# Substitutions in a nanobody designed against YaaA

The target is the S4 domain-containing protein YaaA.

Target sequence: MVKYVNISTNTITLGQFLKLADIIQSGGMAKWFLSEHKVFINGELEQRRGRKLKENDRVEIDGIGMFQITRG

Starting nanobody (numbered sequentially along the chain): EVQLVESGGGLVQPGGSLRLSCAASGFTISDYYMSWVRQAPGKGLEWIGRIYDSGAALYNPSLKSLVTISRDNSKNTLYLQMNSLRAEDTATYYCARQRGGYISFRGSRLGFDYWGQGTTVTVSS

Predicted starting complex, target first:
Amino acid sequence: MVKYVNISTNTITLGQFLKLADIIQSGGMAKWFLSEHKVFINGELEQRRGRKLKENDRVEIDGIGMFQITRG
Amino acid sequence: EVQLVESGGGLVQPGGSLRLSCAASGFTISDYYMSWVRQAPGKGLEWIGRIYDSGAALYNPSLKSLVTISRDNSKNTLYLQMNSLRAEDTATYYCARQRGGYISFRGSRLGFDYWGQGTTVTVSS
Repeated sequence: MVKYVNISTNTITLGQFLKLADIIQSGGMAKWFLSEHKVFINGELEQRRGRKLKENDRVEIDGIGMFQITRG
Repeated sequence: EVQLVESGGGLVQPGGSLRLSCAASGFTISDYYMSWVRQAPGKGLEWIGRIYDSGAALYNPSLKSLVTISRDNSKNTLYLQMNSLRAEDTATYYCARQRGGYISFRGSRLGFDYWGQGTTVTVSS
């Protein structure tokens, strides 16, 4: 099941996404979280919290779920 | 009528173990992200960890070796196992519900939308 995460800007960073989608409790956890968990953006492994995400990007987080960015 | 009721708190000696329960009603616990949070006397809230709807868990790194979060979907109940308890673990422990990414259209509820009443753990020699 894909969960939709709406953003109000043209882009957000992967770190911002993790906080927005309630994956991590605080933004400060992003670097640690990415070092411990595999995250795929449109099928490609990503470890940088600064990676930009935009509308329709797919984010898969192993063991947690799949997400799609929406914009409204 | 969403309700979360914590139980299992009490007095425990340093080095001891304790399992807390959180019975949920009015919703299916496996449809949500669920967290444990605690508040020591005179202190702010400290997030302990989260169990995702998938069943995977994420822990506050400072507490990871001391705690385990699990759930029993057939009993609609969330658990917190605590080991090697110390005096600083004295606190009121709460379970709380999050919507996860599903709330994207109304802006996040900024964390938790429902809380239990808490159960108190006292670690004392």

All structures and binding effects described here are computed predictions, not experimental measurements.

Trial 1. Y33Q+S104H, compared with the starting design, is predicted to reduce affinity sharply. In CDR1, binder Tyr33 hydrogen-bonds to target Lys3 and rests against target Asp22 and Ile23, whereas Ser104 in CDR3 has no lasting contact. The variant cannot be placed reliably on the target. Loss of the aromatic ring is the likelier cause, although the substitutions are not tested separately. The starting sequence remains the working design.

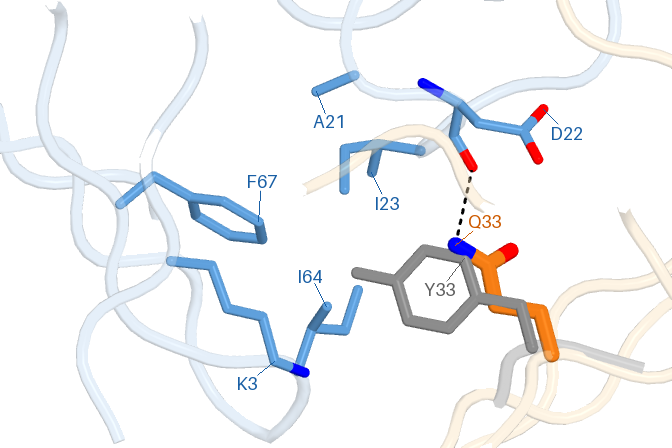
Y33Q near target Lys3, Asp22 and Ile23, with the old side chain in gray, the new one in orange and target residues in blue. The close-ups each come from a single predicted structure, whose polar contacts are dashed; some don't hold up in repeat predictions, and the text doesn't count them.

Trial 2. Predicted binding by the D53P variant trails far behind that of the working design. Binder Asp53, in CDR2, forms a salt bridge with target Lys3, and with proline no dependable complex emerges. Proline removes the negative charge and restricts the loop backbone, either of which could explain the loss. Asp53 is retained.

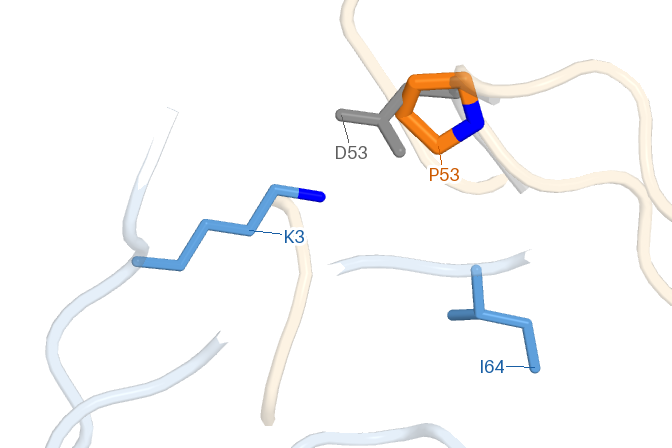
D53P near target Lys3 and Ile64, with the variant superimposed on the earlier design's pose.

Trial 3. With Y52F, the binder is expected to bind the target more avidly. Tyr52 in CDR2 lies against target Ile23 and Ile64 and hydrogen-bonds to the Ile23 backbone. Phenylalanine gives up that bond but keeps both nonpolar contacts. Burying a hydroxyl means stripping water from it, and beside two isoleucines the hydrogen bond may not repay that cost. Y52F enters the working design.

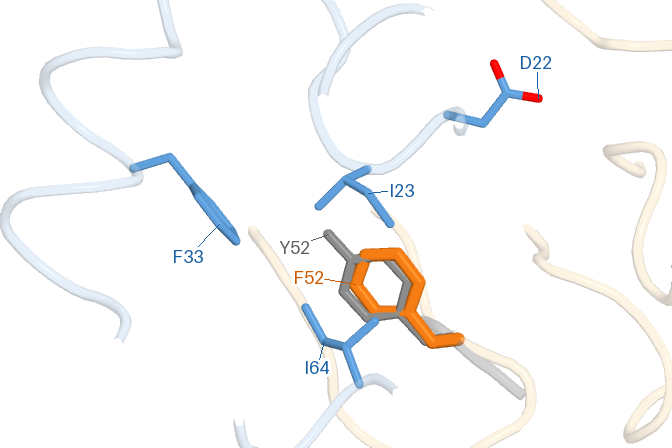
Y52F among target Asp22, Ile23, Phe33 and Ile64.

Trial 4. In comparison to the working design, the binder carrying F52M+R109L shows a large loss of computed affinity. Binder Phe52 sits against target Ile23 and Ile64, while Arg109 in CDR3 has no regular partner. The variant's binding position is uncertain. Flexible methionine may be a poor replacement for a flat, rigid ring, although an effect of R109L cannot be excluded. Both substitutions are dropped.

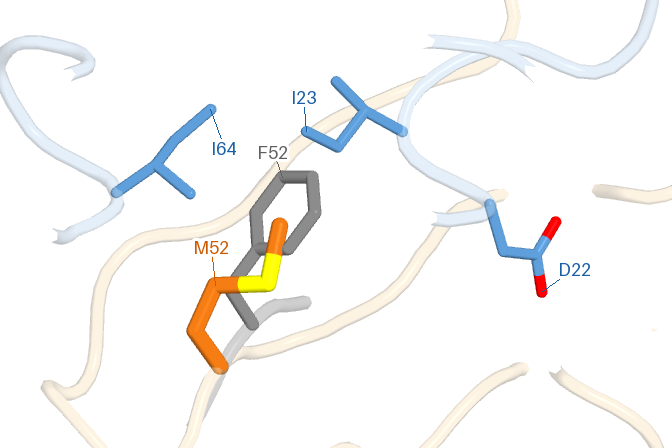
F52M beside target Asp22, Ile23 and Ile64.

Trial 5. The prediction for S108N is probably no real difference in affinity. Neither serine nor asparagine at this CDR3 position engages the target consistently, so exchanging one small polar side chain for another presumably matters little. The working design keeps Ser108.

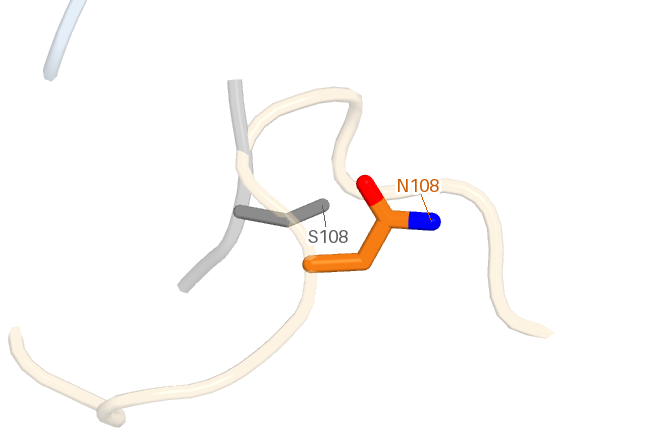
S108N, with no target residue near enough to be drawn.

Trial 6. R50L+L58Y, compared with the working design, is predicted to reduce affinity greatly. Both positions lie in CDR2. Binder Arg50 hydrogen-bonds to target Gln25 and to the backbone of target Asp22 and Ile23, and binder Leu58 nestles against target Ile24, Trp32 and Phe33. No trustworthy arrangement is found for the variant. A leucine side chain cannot donate arginine's hydrogen bonds, and tyrosine may crowd the hydrophobic patch, so either change could be responsible. Neither is kept.

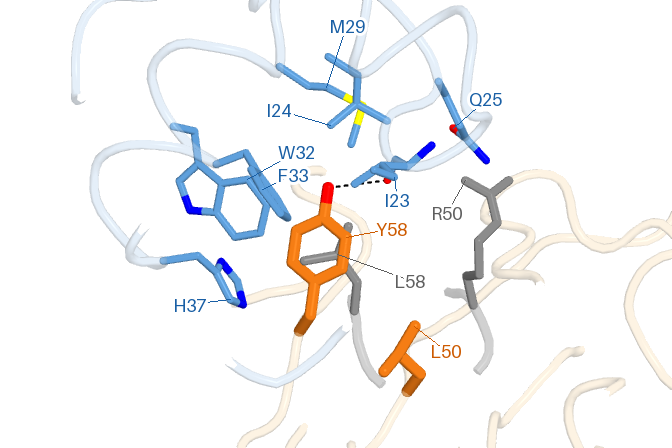
R50L+L58Y with target residues including Ile23, Ile24, Gln25, Trp32 and Phe33.

Trial 7. Modelled binding by the I103V variant resembles that of the working design. Ile103 in CDR3 has no persistent contact with the target in this design, and valine, one carbon smaller, has none either. There appears to be little packing to lose, and Ile103 stays.

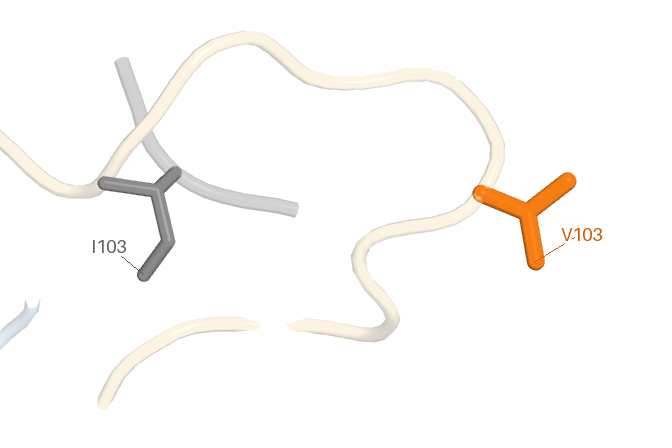
I103V, with the earlier binder superimposed on the new pose and no target residue close enough to show.

Trial 8. With F112Y, the binder is predicted to hold the target more tightly. Phe112 in CDR3 only grazes target Gln25, whereas tyrosine forms a hydrogen bond with it. The added hydroxyl probably accounts for the gain, giving the glutamine amide a polar partner while the ring is preserved. F112Y is carried forward.

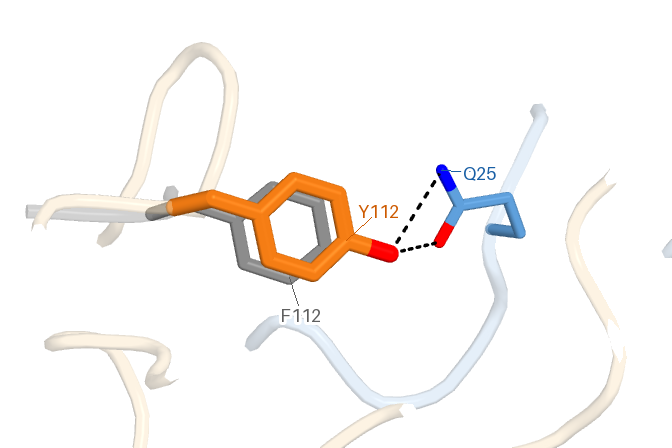
F112Y next to target Gln25.

Trial 9. In comparison to the working design, the binder carrying G100R+S108G shows essentially no change in predicted affinity. In CDR3, Gly100 lightly brushes target Asp22, as Ser108 does target Lys19, and neither replacement maintains a contact. Binder Gln98 now leans against target Asp22, but the new arginine forms no stable salt bridge with that acid, which may be why its charge brings no benefit. The pair is not adopted.

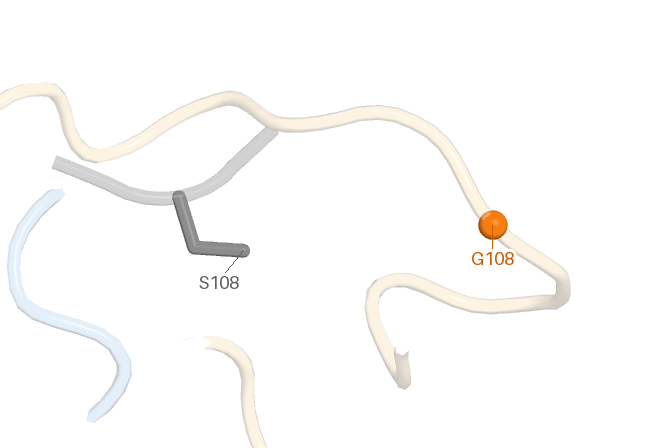
S108G, with the earlier binder overlaid on the new pose and no target residue within drawing range.

Trial 10. The computed outcome for Q98H+L110G is a probable gain in affinity. In CDR3, Gln98 only skims target Asp22, whereas histidine both presses against it and hydrogen-bonds to it. Binder Leu110 has no sustained contact, and glycine there makes marginal ones with target Leu20 and Asp22. Elsewhere in the loop, binder Tyr102 gains packing and a hydrogen bond with target Asn6, and binder Ile103 settles against target Val5. The imidazole may suit the carboxylate while glycine frees the loop to approach the target, but their contributions cannot be separated. Both join the working design.

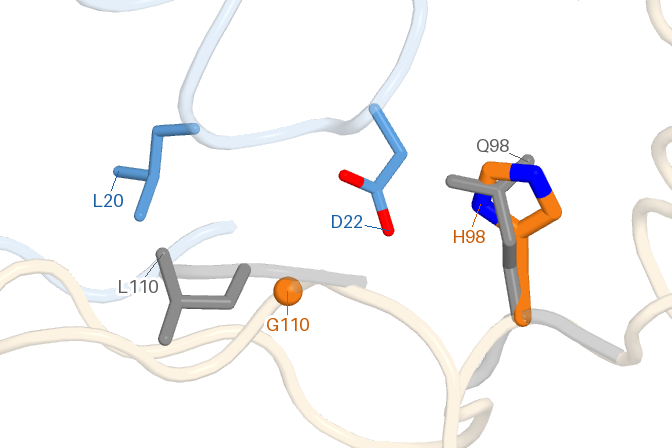
Q98H+L110G near target Leu20 and Asp22, with the earlier binder superimposed on the new pose.

Trial 11. R106L, compared with the working design, is predicted to preserve affinity. Arg106 in CDR3 lies against target Ser8, while leucine makes only glancing contact with target Asn6. Binder Tyr102 also loses its hold on target Asn6, and binder Ile103 leaves target Val5. The unchanged outcome suggests that these recently acquired contacts are dispensable. Arg106 is retained.

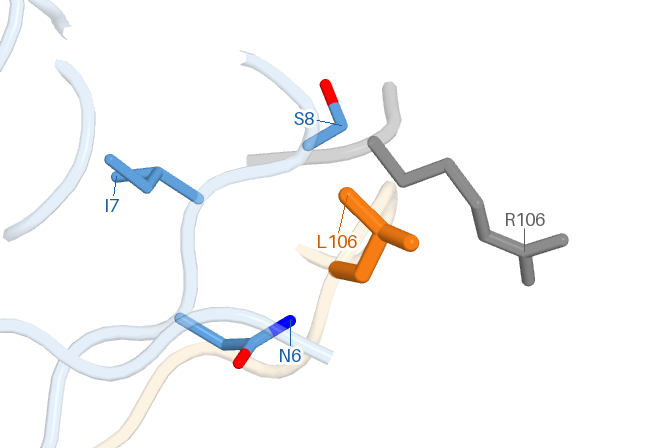
R106L alongside target Asn6, Ile7 and Ser8.

Trial 12. Computed binding by the Y102A+F105T variant is similar to that of the working design. In CDR3, Tyr102 rests on target Tyr4 and Asn6 and hydrogen-bonds to target Asn6 and Thr70. Binder Phe105 meets target Ile7, Ile12 and Leu20, and its backbone hydrogen-bonds to that of target Asn6. The smaller replacements make only faint contacts, alanine with target Lys3 and threonine with target Lys3, Tyr4 and Val5. Binder Ile103 also loses its backbone bond to target Asn6 and its packing against target Val5 and Leu20. The contacts do not explain why so much can be lost without penalty. The working design is unchanged.

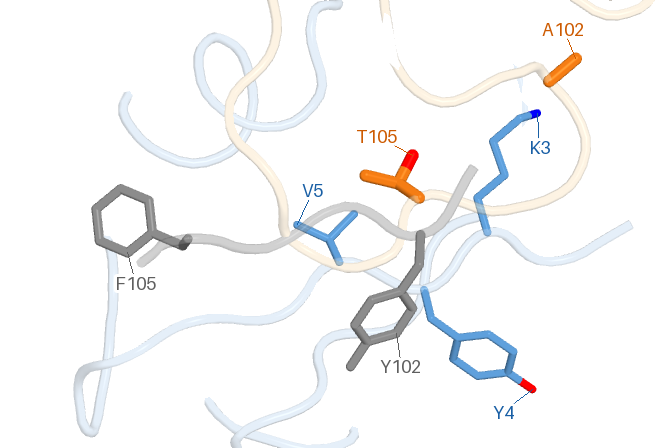
Y102A+F105T near target Lys3, Tyr4 and Val5, with the earlier binder overlaid on the new pose.

Trial 13. With F105P, the binder is expected to bind much as before. Proline keeps none of binder Phe105's hydrophobic contacts and lacks the amide hydrogen used in backbone pairing. Binder positions 103 and 105 both lose their backbone bonds to target Asn6, from which binder Tyr102 also disengages. As in trial 12, this stretch of CDR3 seems to add little net affinity. Phe105 stays.

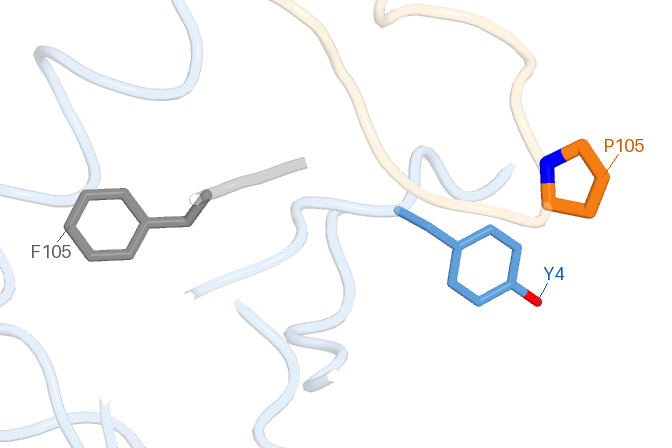
F105P near target Tyr4, with the earlier binder superimposed on the new pose.

Trial 14. In comparison to the working design, the binder carrying Y102F shows no appreciable change in modelled affinity. Binder Tyr102's contacts with target Tyr4, Asn6 and Thr70 give way to a slight touch on target Lys3, while binder Leu58 regains contact with target Ile24. The tyrosine hydroxyl thus appears unnecessary here. The substitution is not kept.

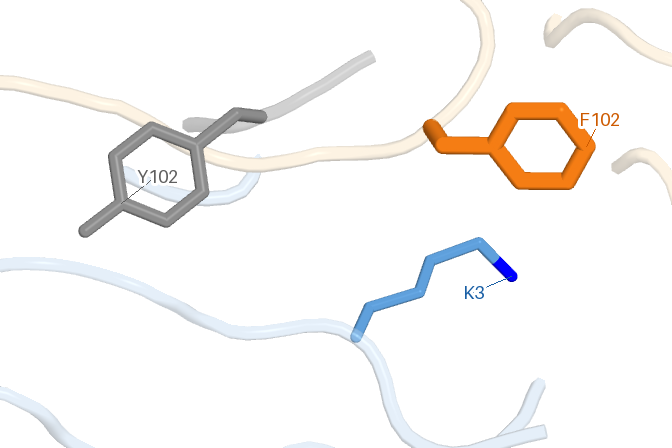
Y102F near target Lys3, with the earlier binder overlaid on the new pose.

Trial 15. For Y102L, the prediction is probably no real difference in affinity. Leucine holds none of binder Tyr102's contacts, and binder Ile103 parts from target Val5, while binder Leu58 again meets target Ile24. Together with the alanine and phenylalanine variants, this suggests that position 102 needs neither a ring nor a hydroxyl. Tyr102 remains.

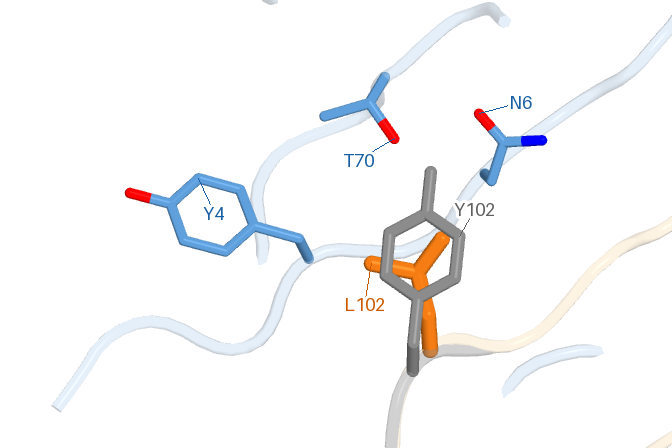
Y102L with target Tyr4, Asn6 and Thr70.

Trial 16. Y59L, compared with the working design, is predicted to leave affinity about the same. Tyrosine and leucine at this CDR2 position both only just reach target Trp32, consistent with a peripheral role. Binder Tyr102 loses its contacts with target Asn6, and binder Phe105 its contact with target Ile7, at no evident cost. Y59L is not adopted.

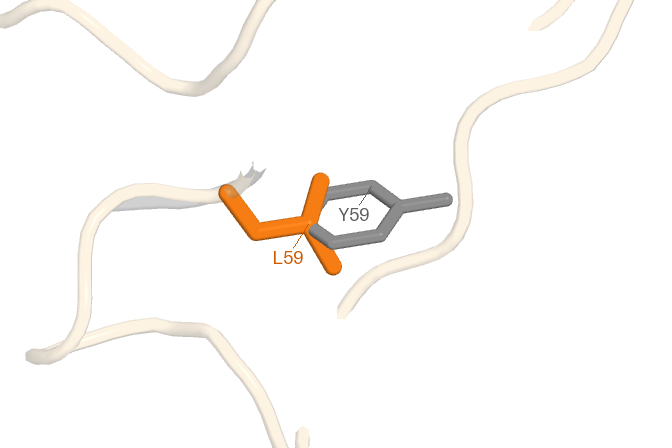
Y59L, with no target residue close enough to appear.

The best design overall is that of trial 10, which carries Y52F+Q98H+L110G+F112Y. It is predicted to bind far better than the starting nanobody, and its interface is modelled with confidence.

Final sequence: EVQLVESGGGLVQPGGSLRLSCAASGFTISDYYMSWVRQAPGKGLEWIGRIFDSGAALYNPSLKSLVTISRDNSKNTLYLQMNSLRAEDTATYYCARHRGGYISFRGSRGGYDYWGQGTTVTVSS

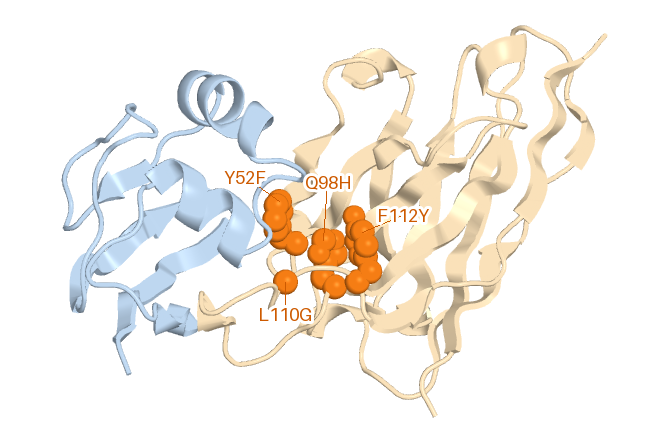
The whole final complex, with the target in pale blue, the binder in pale orange and the side chains that differ from the start as orange spheres.

The predictions favor a binder that offers polar partners to target Asp22 and Gln25 and nonpolar side chains to the hydrophobic surfaces nearby. Phenylalanine is preferred at binder position 52, against target Ile23 and Ile64, but tyrosine at position 112, where it can hydrogen-bond to target Gln25. Binder His98, bonded to target Asp22, is favored in combination with Gly110.

The models also support keeping binder Tyr33 against target Asp22, acidic Asp53 opposite target Lys3, Arg50 as a donor to target Gln25 and the Asp22 backbone, and Leu58 against target Trp32 and Phe33, although only Asp53 is changed alone. Binder Trp47, Ser54 and Pro61 make contacts but are untested. Binder positions 102, 105 and 106 tolerate varied side chains despite their modelled contacts. The changes to avoid, according to the predictions, are proline at binder position 53 and the paired substitutions that remove the ring at 33 or 52 or replace Arg50 and Leu58 together.